The target is a PIN domain-containing protein from unclassified Candidatus Altiarchaeales.

Target sequence: MYCLDASVVVNAFMADEEGYEYSRKLLEKIRSKNIQIVVPQIILPEISAAIARKKDDENLAISLVKAFVKIPDIKLIHIDENLAMFAAEIAAKYRTRGADSLYIAVALTHKVTLITLDKEQKDRGNKILKVITPKEELSTDKLYKELVVKE

Starting binder sequence: MREREREREREEELRERKREAFWNVFLNAIDSLFKMFDKGDKAAQKRITQRIDRGLKLVEDELEKFERQ

This is the structural model for those sequences.
């Protein structure tokens, strides 16, 4: 089970950006291994805004978000008062940005690794939990998979 | 006993196929956008949008049909 930052999902659409292949391969790993994904609901406007701005296309952005939310492996976490206050405490203590703190709070609550391409989130978040890139996760998975298969 | 087990196996297979179908809608859209990102083709973007919307509706209709069984 992972928590994904919006940067990973957005990077998979942006083939002119560095790291696209690893983000796309991570999504394929999640599909093929039935990995559960937990994310705060703010990921929806983050994905929508990124696609609409990059492709200059409102309808495409909304349709892609609709497809994203239909994937059964993705659990959208409601931002209730408890989660919002927990994220606020994280942001105050570690100086993380507001949206970044929600992802960290969700990842901590569900005891999962946060996967991101945002350098600031990764650097500050690693003081709190395990925060890695798609490339780092794919390298670890191959090693783990080989060890499990050989048993 | 076997009849119930076969029904459960059939339901799991159908559920997995629908899961794969939603993933296919999403990943095919990603891959289509990747192929065209350098050109900014609005007509192609509209076709991708329509394909996403149509694909989602098709899978949702099949899911509702399965749940009523």
């Amino acid at each position: 089970m992972y928590c994904l930052d919006a940067s990973v999902v957005v990077n998979a659409f942006m083939a002119d950006e560095e790291g696209y292949e690893y983000s796309r391969k991570l999504l394929e790993k999640i599909r093929s291994k039935n990995i559960q994904i937990v994310v705060p609901q703010i990921i929806l406007p983050e994905i929508s805004a990124a696609i609409a701005r990059k492709k200059d296309d409102e309808n495409l952005a909304i349709s892609l978000v609709k497809a994203f939310v239909k994937i059964p492996d993705i659990k959208l976490i409601h931002i209730d008062e408890n989660l919002a206050m927990f994220a606020a405490e994280i942001a105050a203590k570690y100086r993380t940005r507001g949206a970044d703190s929600l992802y960290i709070a969700v990842a901590l609550t569900h005891k999962v690794t946060l996967i991101t391409l945002d350098k600031e989130q990764k650097d500050r978040g690693n003081k709190i939990l395990k925060v890695i890139t798609p490339k780092e996760e794919l390298s670890t998975d191959k090693l783990y998979k080989e060890l499990v298969v050989k048993e | 006993m076997r009849e119930r087990e076969r029904e459960r196996e059939r339901e799991e297979e159908l559920r997995e196929r629908k899961r794969e179908a939603f993933w296919n809608v999403f990943l095919n859209a990603i891959d289509s956008l990747f192929k065209m990102f350098d050109k900014g083709d609005k007509a192609a973007q509209k076709r991708i949008t329509q394909r996403i919307d149509r694909g989602l509706k098709l899978v949702e209709d099949e899911l509702e049909k399965f749940e009523r069984q």

All structures and binding outcomes here were computed, not measured.

## Variant 1

Trp23Lys/Phe34Met/Gln45Met changed three binder contacts. Trp23 lay against target Ile30, Arg31 and Ile71 and hydrogen-bonded to Asp73, Phe34 touched target Ala15 and Tyr20, and Gln45 hydrogen-bonded to target Lys55 and Asp57. In this model, the changes left the binder far worse at binding. It could not be placed reliably. Losing the tryptophan's broad surface may have mattered, but no change was isolated.

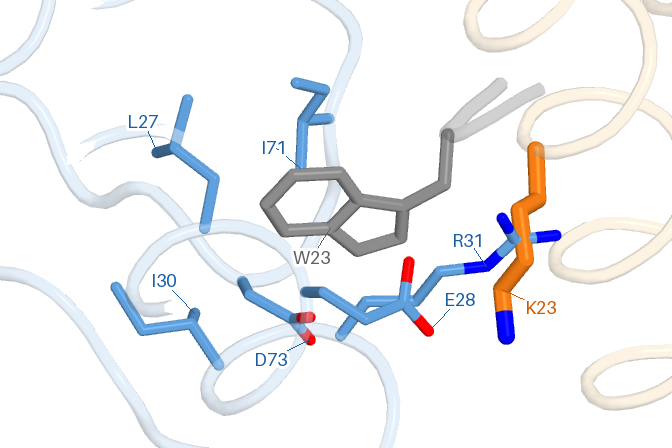
Trp23Lys overlaid on the earlier pose near target Ile30, Arg31, Ile71 and Asp73, with the old side chain gray, the new one orange and target residues blue. The close-ups each come from a single predicted structure, whose polar contacts are dashed; the text follows the consensus of the predictions, so the two can differ.

## Variant 2

Next came Arg19Ser/Leu27Val/Phe37Ile. Arg19 formed a salt bridge with target Asp73 and hydrogen bonds with Arg31 and Asn34. Leu27 met target Arg24, Leu27 and Arg31, and Phe37 met target Ala15 and Asp16. The predicted interface was better, making this the running best. Ser19 hydrogen-bonded to target Asp73, whose salt bridge passed to binder Arg15, while Val27 and Ile37 made little contact. That handover may have helped.

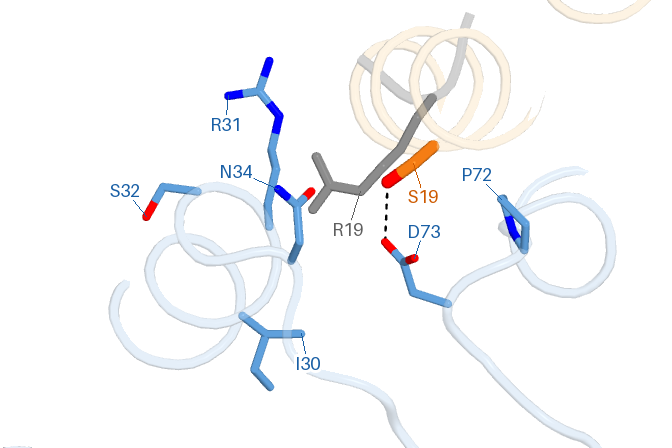
Arg19Ser near target Asn34, Pro72 and Asp73.

## Variant 3

Ser19Gln lengthened the residue touching target Pro72 and Asp73. The variant was a weaker predicted binder than the running best. Gln19 added a bond to target Asp73's backbone, but binder Trp23 lost its own bond to that aspartate, suggesting that the longer side chain interfered.

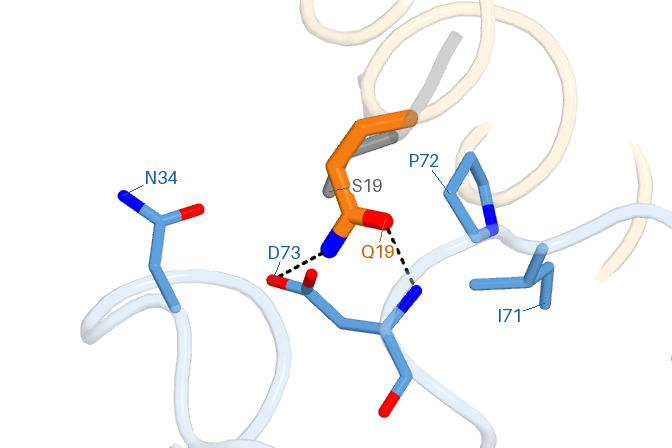
Ser19Gln beside target Pro72 and Asp73.

## Variant 4

In Phe22Tyr/Asn24Ala/Ile30Val, the original residues touched target Lys70 and Ile71 (Phe22), Arg31 (Asn24, by a hydrogen bond), and Ala12, Phe13 and Arg24 (Ile30). The mutant was expected to bind about as well as the running best, which stayed. Tyr22 kept both contacts and Val30 kept two. Ala24 lost the hydrogen bond, which appeared dispensable in this combination.

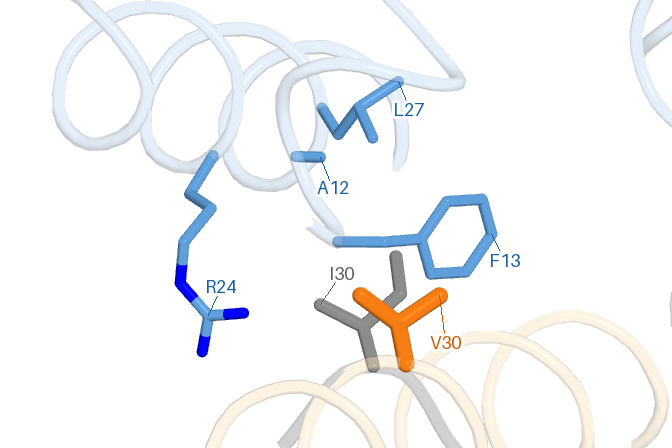
Ile30Val near target Ala12, Phe13 and Arg24.

## Variant 5

Ala29Ile/Phe34Met/Gln45Ala enlarged an alanine that grazed target Phe13 and Leu64. It also replaced Phe34, against target Ala15, Tyr20 and Arg24, and Gln45, bonded to target Lys55 and Asp57. The combination seemed highly unfavorable to predicted binding. No dependable pose emerged, leaving the cause unresolved.

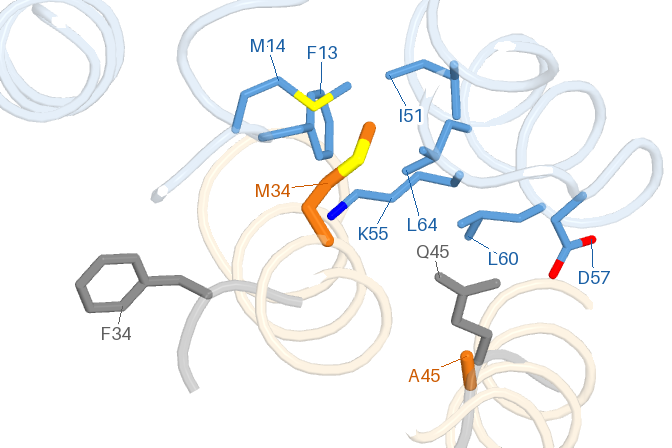
Phe34Met and Gln45Ala overlaid on the earlier pose, near target Phe13, Lys55, Asp57 and Leu60.

## Variant 6

Leu56Phe changed a second-helix leucine resting on target Lys66 and Ala67. The modelled binder came out far worse, with no clear placement on the target. Both residues are hydrophobic, so the ring's size or shape was the likely problem.

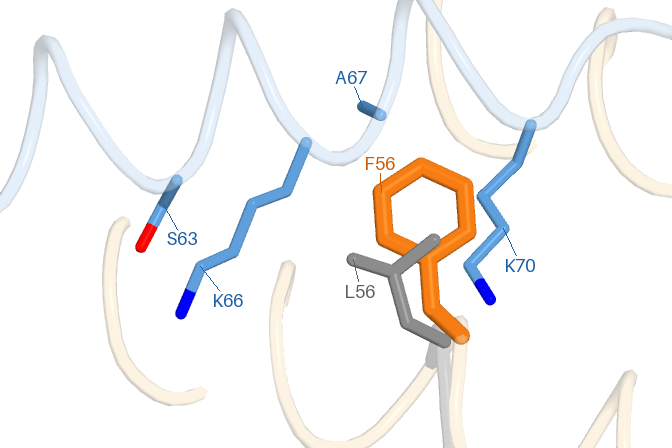
Leu56Phe near target Lys66, Ala67 and Lys70.

## Variant 7

Glu60Tyr replaced the binder's salt-bridge partner for target Lys70. The predicted interface was worse than the running best's. Tyr60 found no lasting contact, so the charge pair was apparently worth keeping.

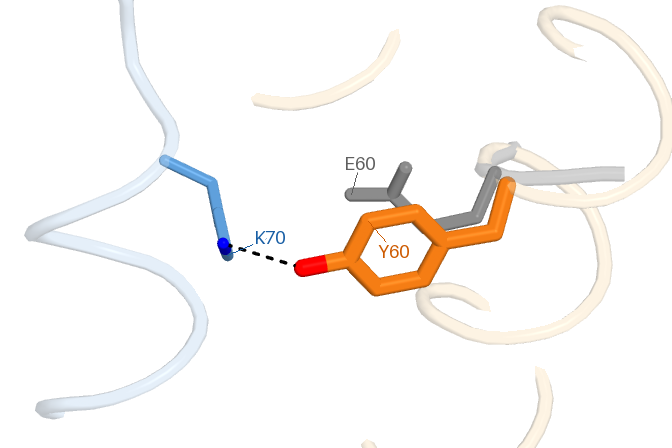
Glu60Tyr and target Lys70.

## Variant 8

Ala29Met/Ile30Met/Asp31Asn altered three neighbors. Ala29 skimmed target Phe13 and Leu64, Ile30 touched target Ala12, Phe13 and Arg24, and Asp31 formed a salt bridge with that arginine. The variant was a much weaker predicted binder. Both methionines made contact, but Asn31 offered only a neutral hydrogen bond, and binder Phe26 lost target Val9. Crowding or the lost charge could have been responsible.

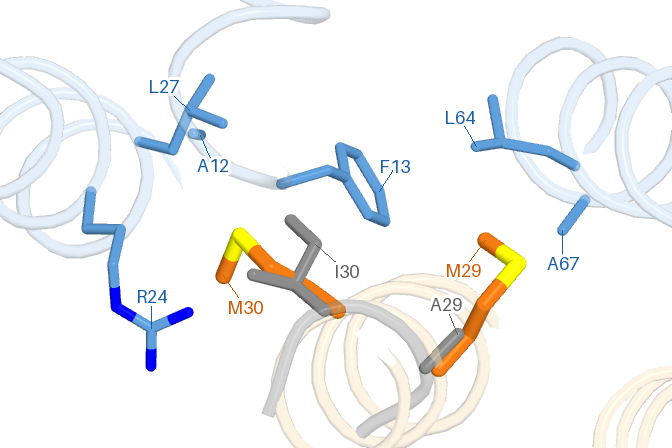
Ile30Met and Ala29Met near target Ala12, Phe13, Arg24 and Leu64.

## Variant 9

Val27Leu restored the original residue where valine only brushed target Arg31. The mutant was expected to bind much like the running best, and was not kept. Leu27 regained target Arg24, Leu27 and Arg31 without evident benefit, suggesting that variant 2 owed its gain to its other changes.

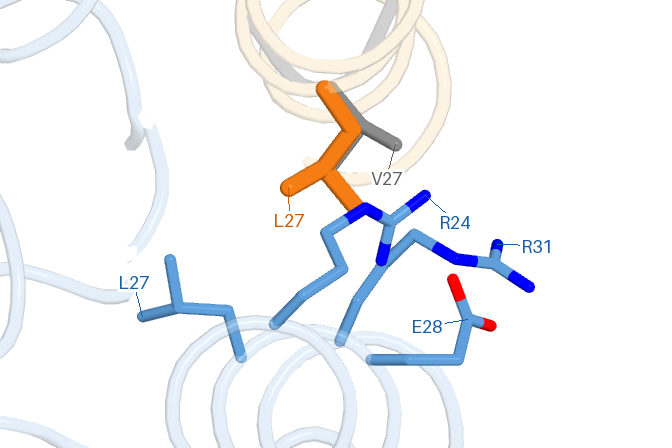
Val27Leu among target Arg24, Leu27 and Arg31.

## Variant 10

Phe34Ala removed a ring lying against target Ala15, Tyr20 and Arg24. This seemed favorable to predicted binding and became the running best. Ala34 kept only target Tyr20, while binder Val27 gained target Arg24 and binder Lys42 drew against target Asp56. Less bulk may have let the helices settle more comfortably.

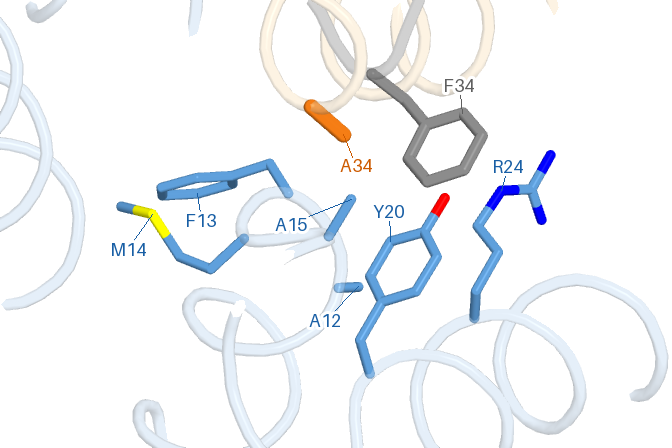
Phe34Ala near target Ala15, Tyr20 and Arg24.

## Variant 11

Val25Leu/Leu33Glu/Leu56Gln replaced a valine grazing target Ala67, a leucine on target Leu60, and the leucine on target Lys66 and Ala67. In the model, binding became far worse. Leu25 and Glu33 held no consistent contacts, and Gln56 made only faint ones. Putting polar groups into two hydrophobic contacts was a plausible cause.

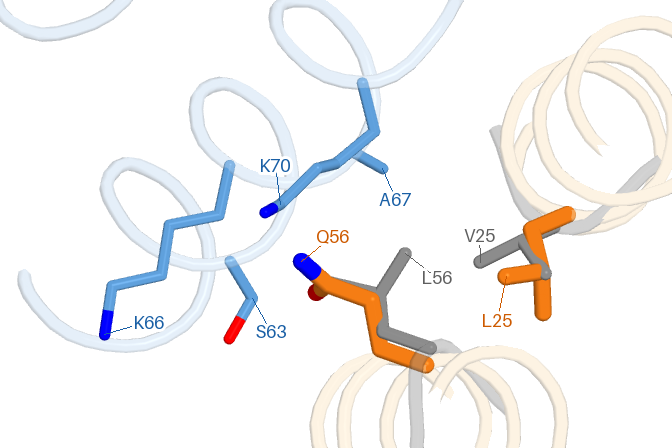
Leu56Gln and Val25Leu near target Lys66, Ala67 and Lys70.

## Variant 12

Ile30Val/Lys35Ala/Lys39Thr shortened Ile30, on target Ala12 and Phe13, and removed two lysines. Lys35 had no regular partner, while Lys39 paired with target Asp16. The predicted interface was about equal to the running best's, so the changes were dropped. Val30 kept both contacts, and neither Ala35 nor Thr39 engaged the target. The loop's salt bridge seemed expendable.

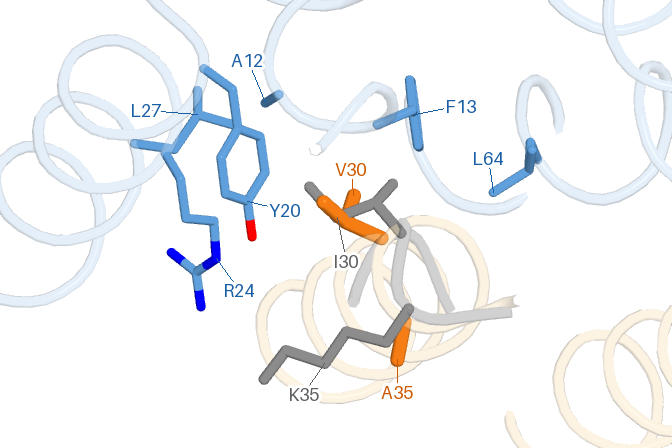
Ile30Val and Lys35Ala, with target Ala12, Phe13 and Tyr20.

## Variant 13

Phe22Arg exchanged the ring on target Lys70 and Ile71 for a positive side chain. The variant was a much weaker predicted binder. Arg22 lost target Ile71 and sat close to Lys70, and binder Arg15 lost its salt bridge to target Asp73. Charge repulsion and lost ring contact would explain why tyrosine had been tolerated and arginine was not.

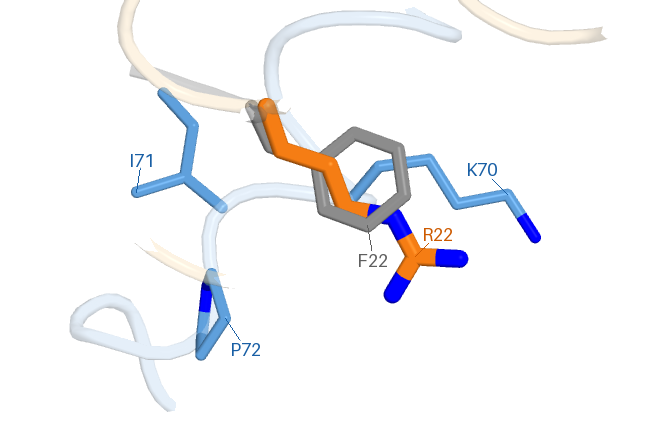
Phe22Arg beside target Lys70, Ile71 and Pro72.

## Variant 14

Asp38Leu changed a binder loop residue with no consistent target partner. The mutant was expected to bind about equally, leaving the running best in place. Leu38 reached target Ala15 and binder Ile37 gained contacts, but binder Leu33 and Lys42 lost some. The gains and losses may have cancelled.

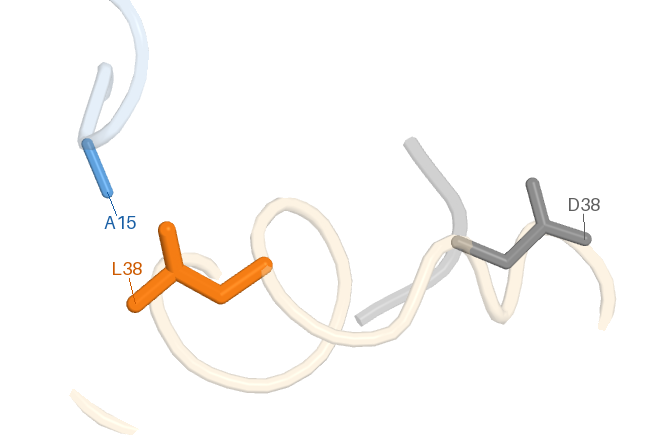
Asp38Leu near target Ala15, with the old binder overlaid on the new pose.

## Variant 15

Leu56Tyr returned to the leucine on target Lys66 and Ala67. It seemed strongly unfavorable to predicted binding. Tyr56 hydrogen-bonded to target Lys70 but gave up both original contacts. As with phenylalanine, a ring apparently could not fit where leucine did.

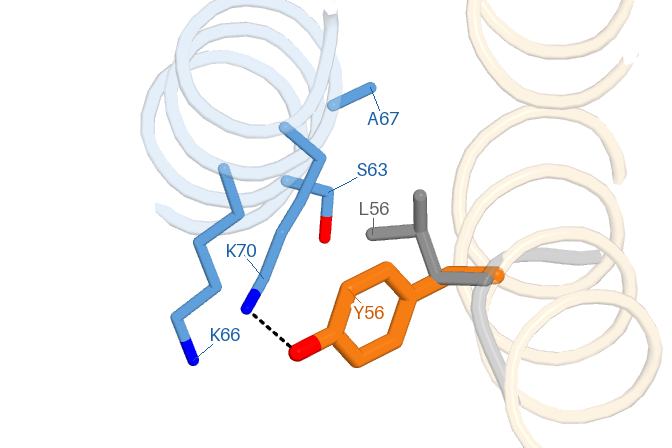
Leu56Tyr near target Lys66, Ala67 and Lys70.

## Variant 16

Met36Asn/Gln45Asp replaced a methionine that stayed clear of the target and a glutamine that hydrogen-bonded to target Lys55 and Asp57 and touched Leu60. The modelled binder improved and became the running best. Asn36's backbone hydrogen-bonded to target Lys55, and Asp45 formed a salt bridge with the same lysine. Engaging it may have outweighed Asp45's closeness to negative target Asp57, though neither change was tested alone.

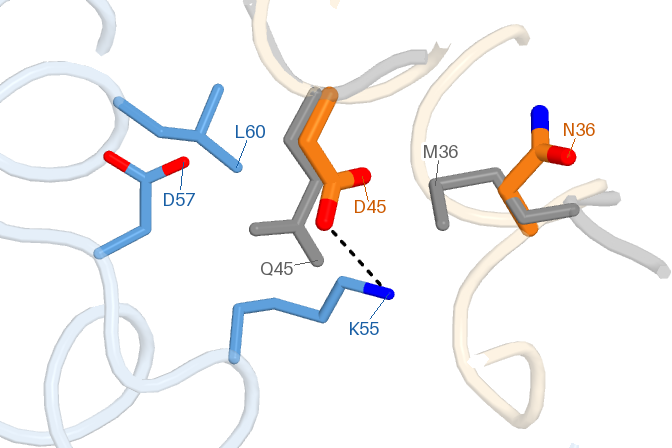
Gln45Asp and Met36Asn near target Lys55, Asp57 and Leu60.

## Variant 17

Val27Leu/Leu33Ile changed Val27, on target Arg24 and Arg31, and Leu33, on target Phe13 and Lys55. The predicted interface roughly matched that of the running best, which was retained. Binder Leu27 added target Leu27, and Ile33 traded target Lys55 for Ile51, Leu60 and Leu64. Both sites seemed to accept similar hydrophobic residues.

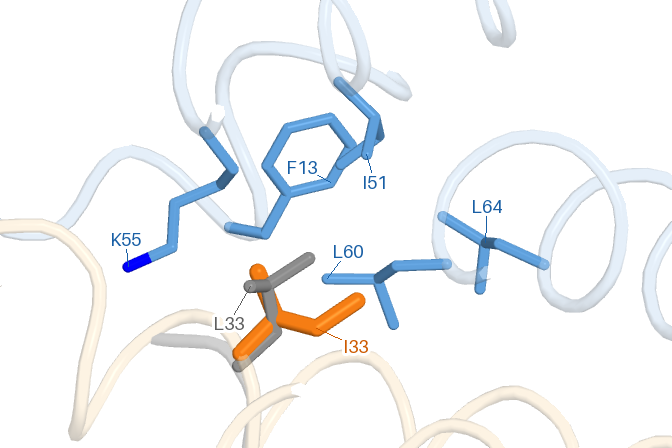
Leu33Ile among target Phe13, Ile51, Lys55, Leu60 and Leu64.

## Variant 18

Phe26Ile/Ala34Leu/Ile37Tyr altered three hydrophobic contacts. Phe26 nestled among target Leu64, Ala67, Phe68 and Ile71, Ala34 touched target Phe13 and Tyr20, and Ile37 met target Met14, Ala15, Asp16 and Lys54. The variant was a much weaker predicted binder. Ile26 reached only target Phe13 and Ala67, Leu34 met target Ala15 and Tyr20, and Tyr37 kept just Ala15. An underfilled site at 26 or added bulk at 34 and 37 could explain it.

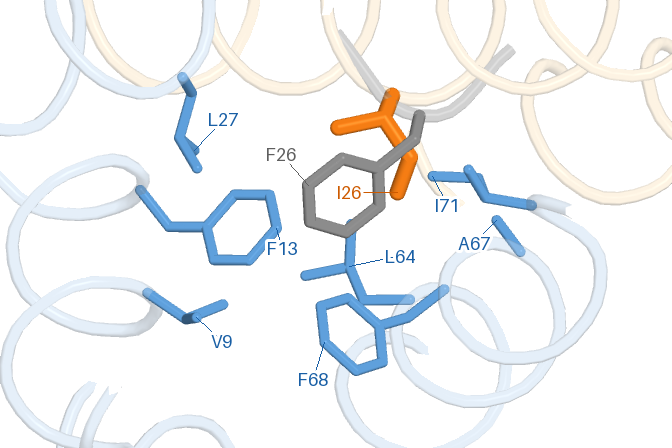
Phe26Ile among target Phe13, Leu64, Ala67, Phe68 and Ile71.

## Variant 19

In Arg15Asn/Trp23Phe/Val25Met, Arg15 had bonded to target Gln36 and Asp73. Trp23 had covered target Ile30, Arg31 and Ile71 while also bonding to Asp73, and Val25 had grazed target Ala67. The mutant was expected to bind far less avidly. Phe23 kept the hydrophobic contacts, but Asn15 only brushed target Pro72 and Met25 found no partner. Losing both of those bonds to target Asp73 probably contributed.

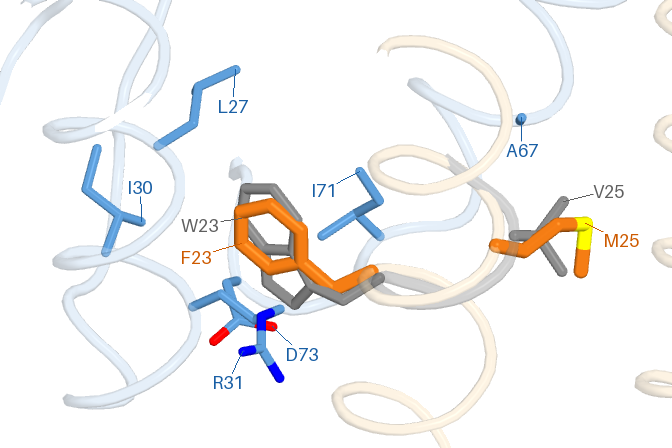
Trp23Phe and Val25Met near target Ile30, Arg31, Ala67, Ile71 and Asp73.

## What the target wants

The best design was variant 16, carrying Arg19Ser/Leu27Val/Phe34Ala/Met36Asn/Phe37Ile/Gln45Asp. Its interface was confidently modelled, and its predicted binding was far better than the starting binder's.

Final binder sequence: MREREREREREEELRERKSEAFWNVFVNAIDSLAKNIDKGDKAADKRITQRIDRGLKLVEDELEKFERQ

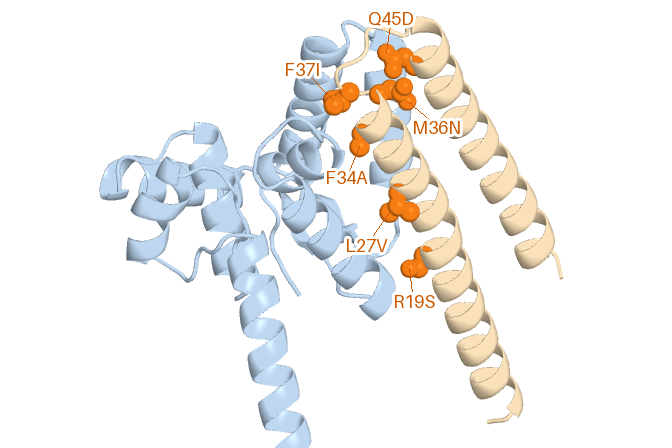
The final complex, with the target pale blue, the binder pale orange and side chains that differ from the start as orange spheres.

The predictions favored a hydrophobic face with well-matched side-chain sizes. Binder Phe26, Ile30 and Leu33 covered the patch around target Phe13, Leu64 and Phe68, with Trp23 alongside on target Ile30 and Ile71. Position 22 suited an uncharged aromatic ring, 34 did better with alanine than phenylalanine, and 56 preferred leucine. Positions 27, 30 and 33 tolerated conservative swaps.

Around that face, the predictions favored complementary polar groups: binder Arg15, Ser19 and Trp23 for target Asp73, and acids at 31, 45 and 60 for target Arg24, Lys55 and Lys70. Of these, only Ser19 and Glu60 were tested alone.

The clearest things to avoid were rings at 56, arginine at 22, glutamine at 19 and loss of the acid at 60. Enlarging Ala29, shrinking Phe26, replacing Trp23 and putting a charge at 33 were also suspect, though each appeared only alongside other changes.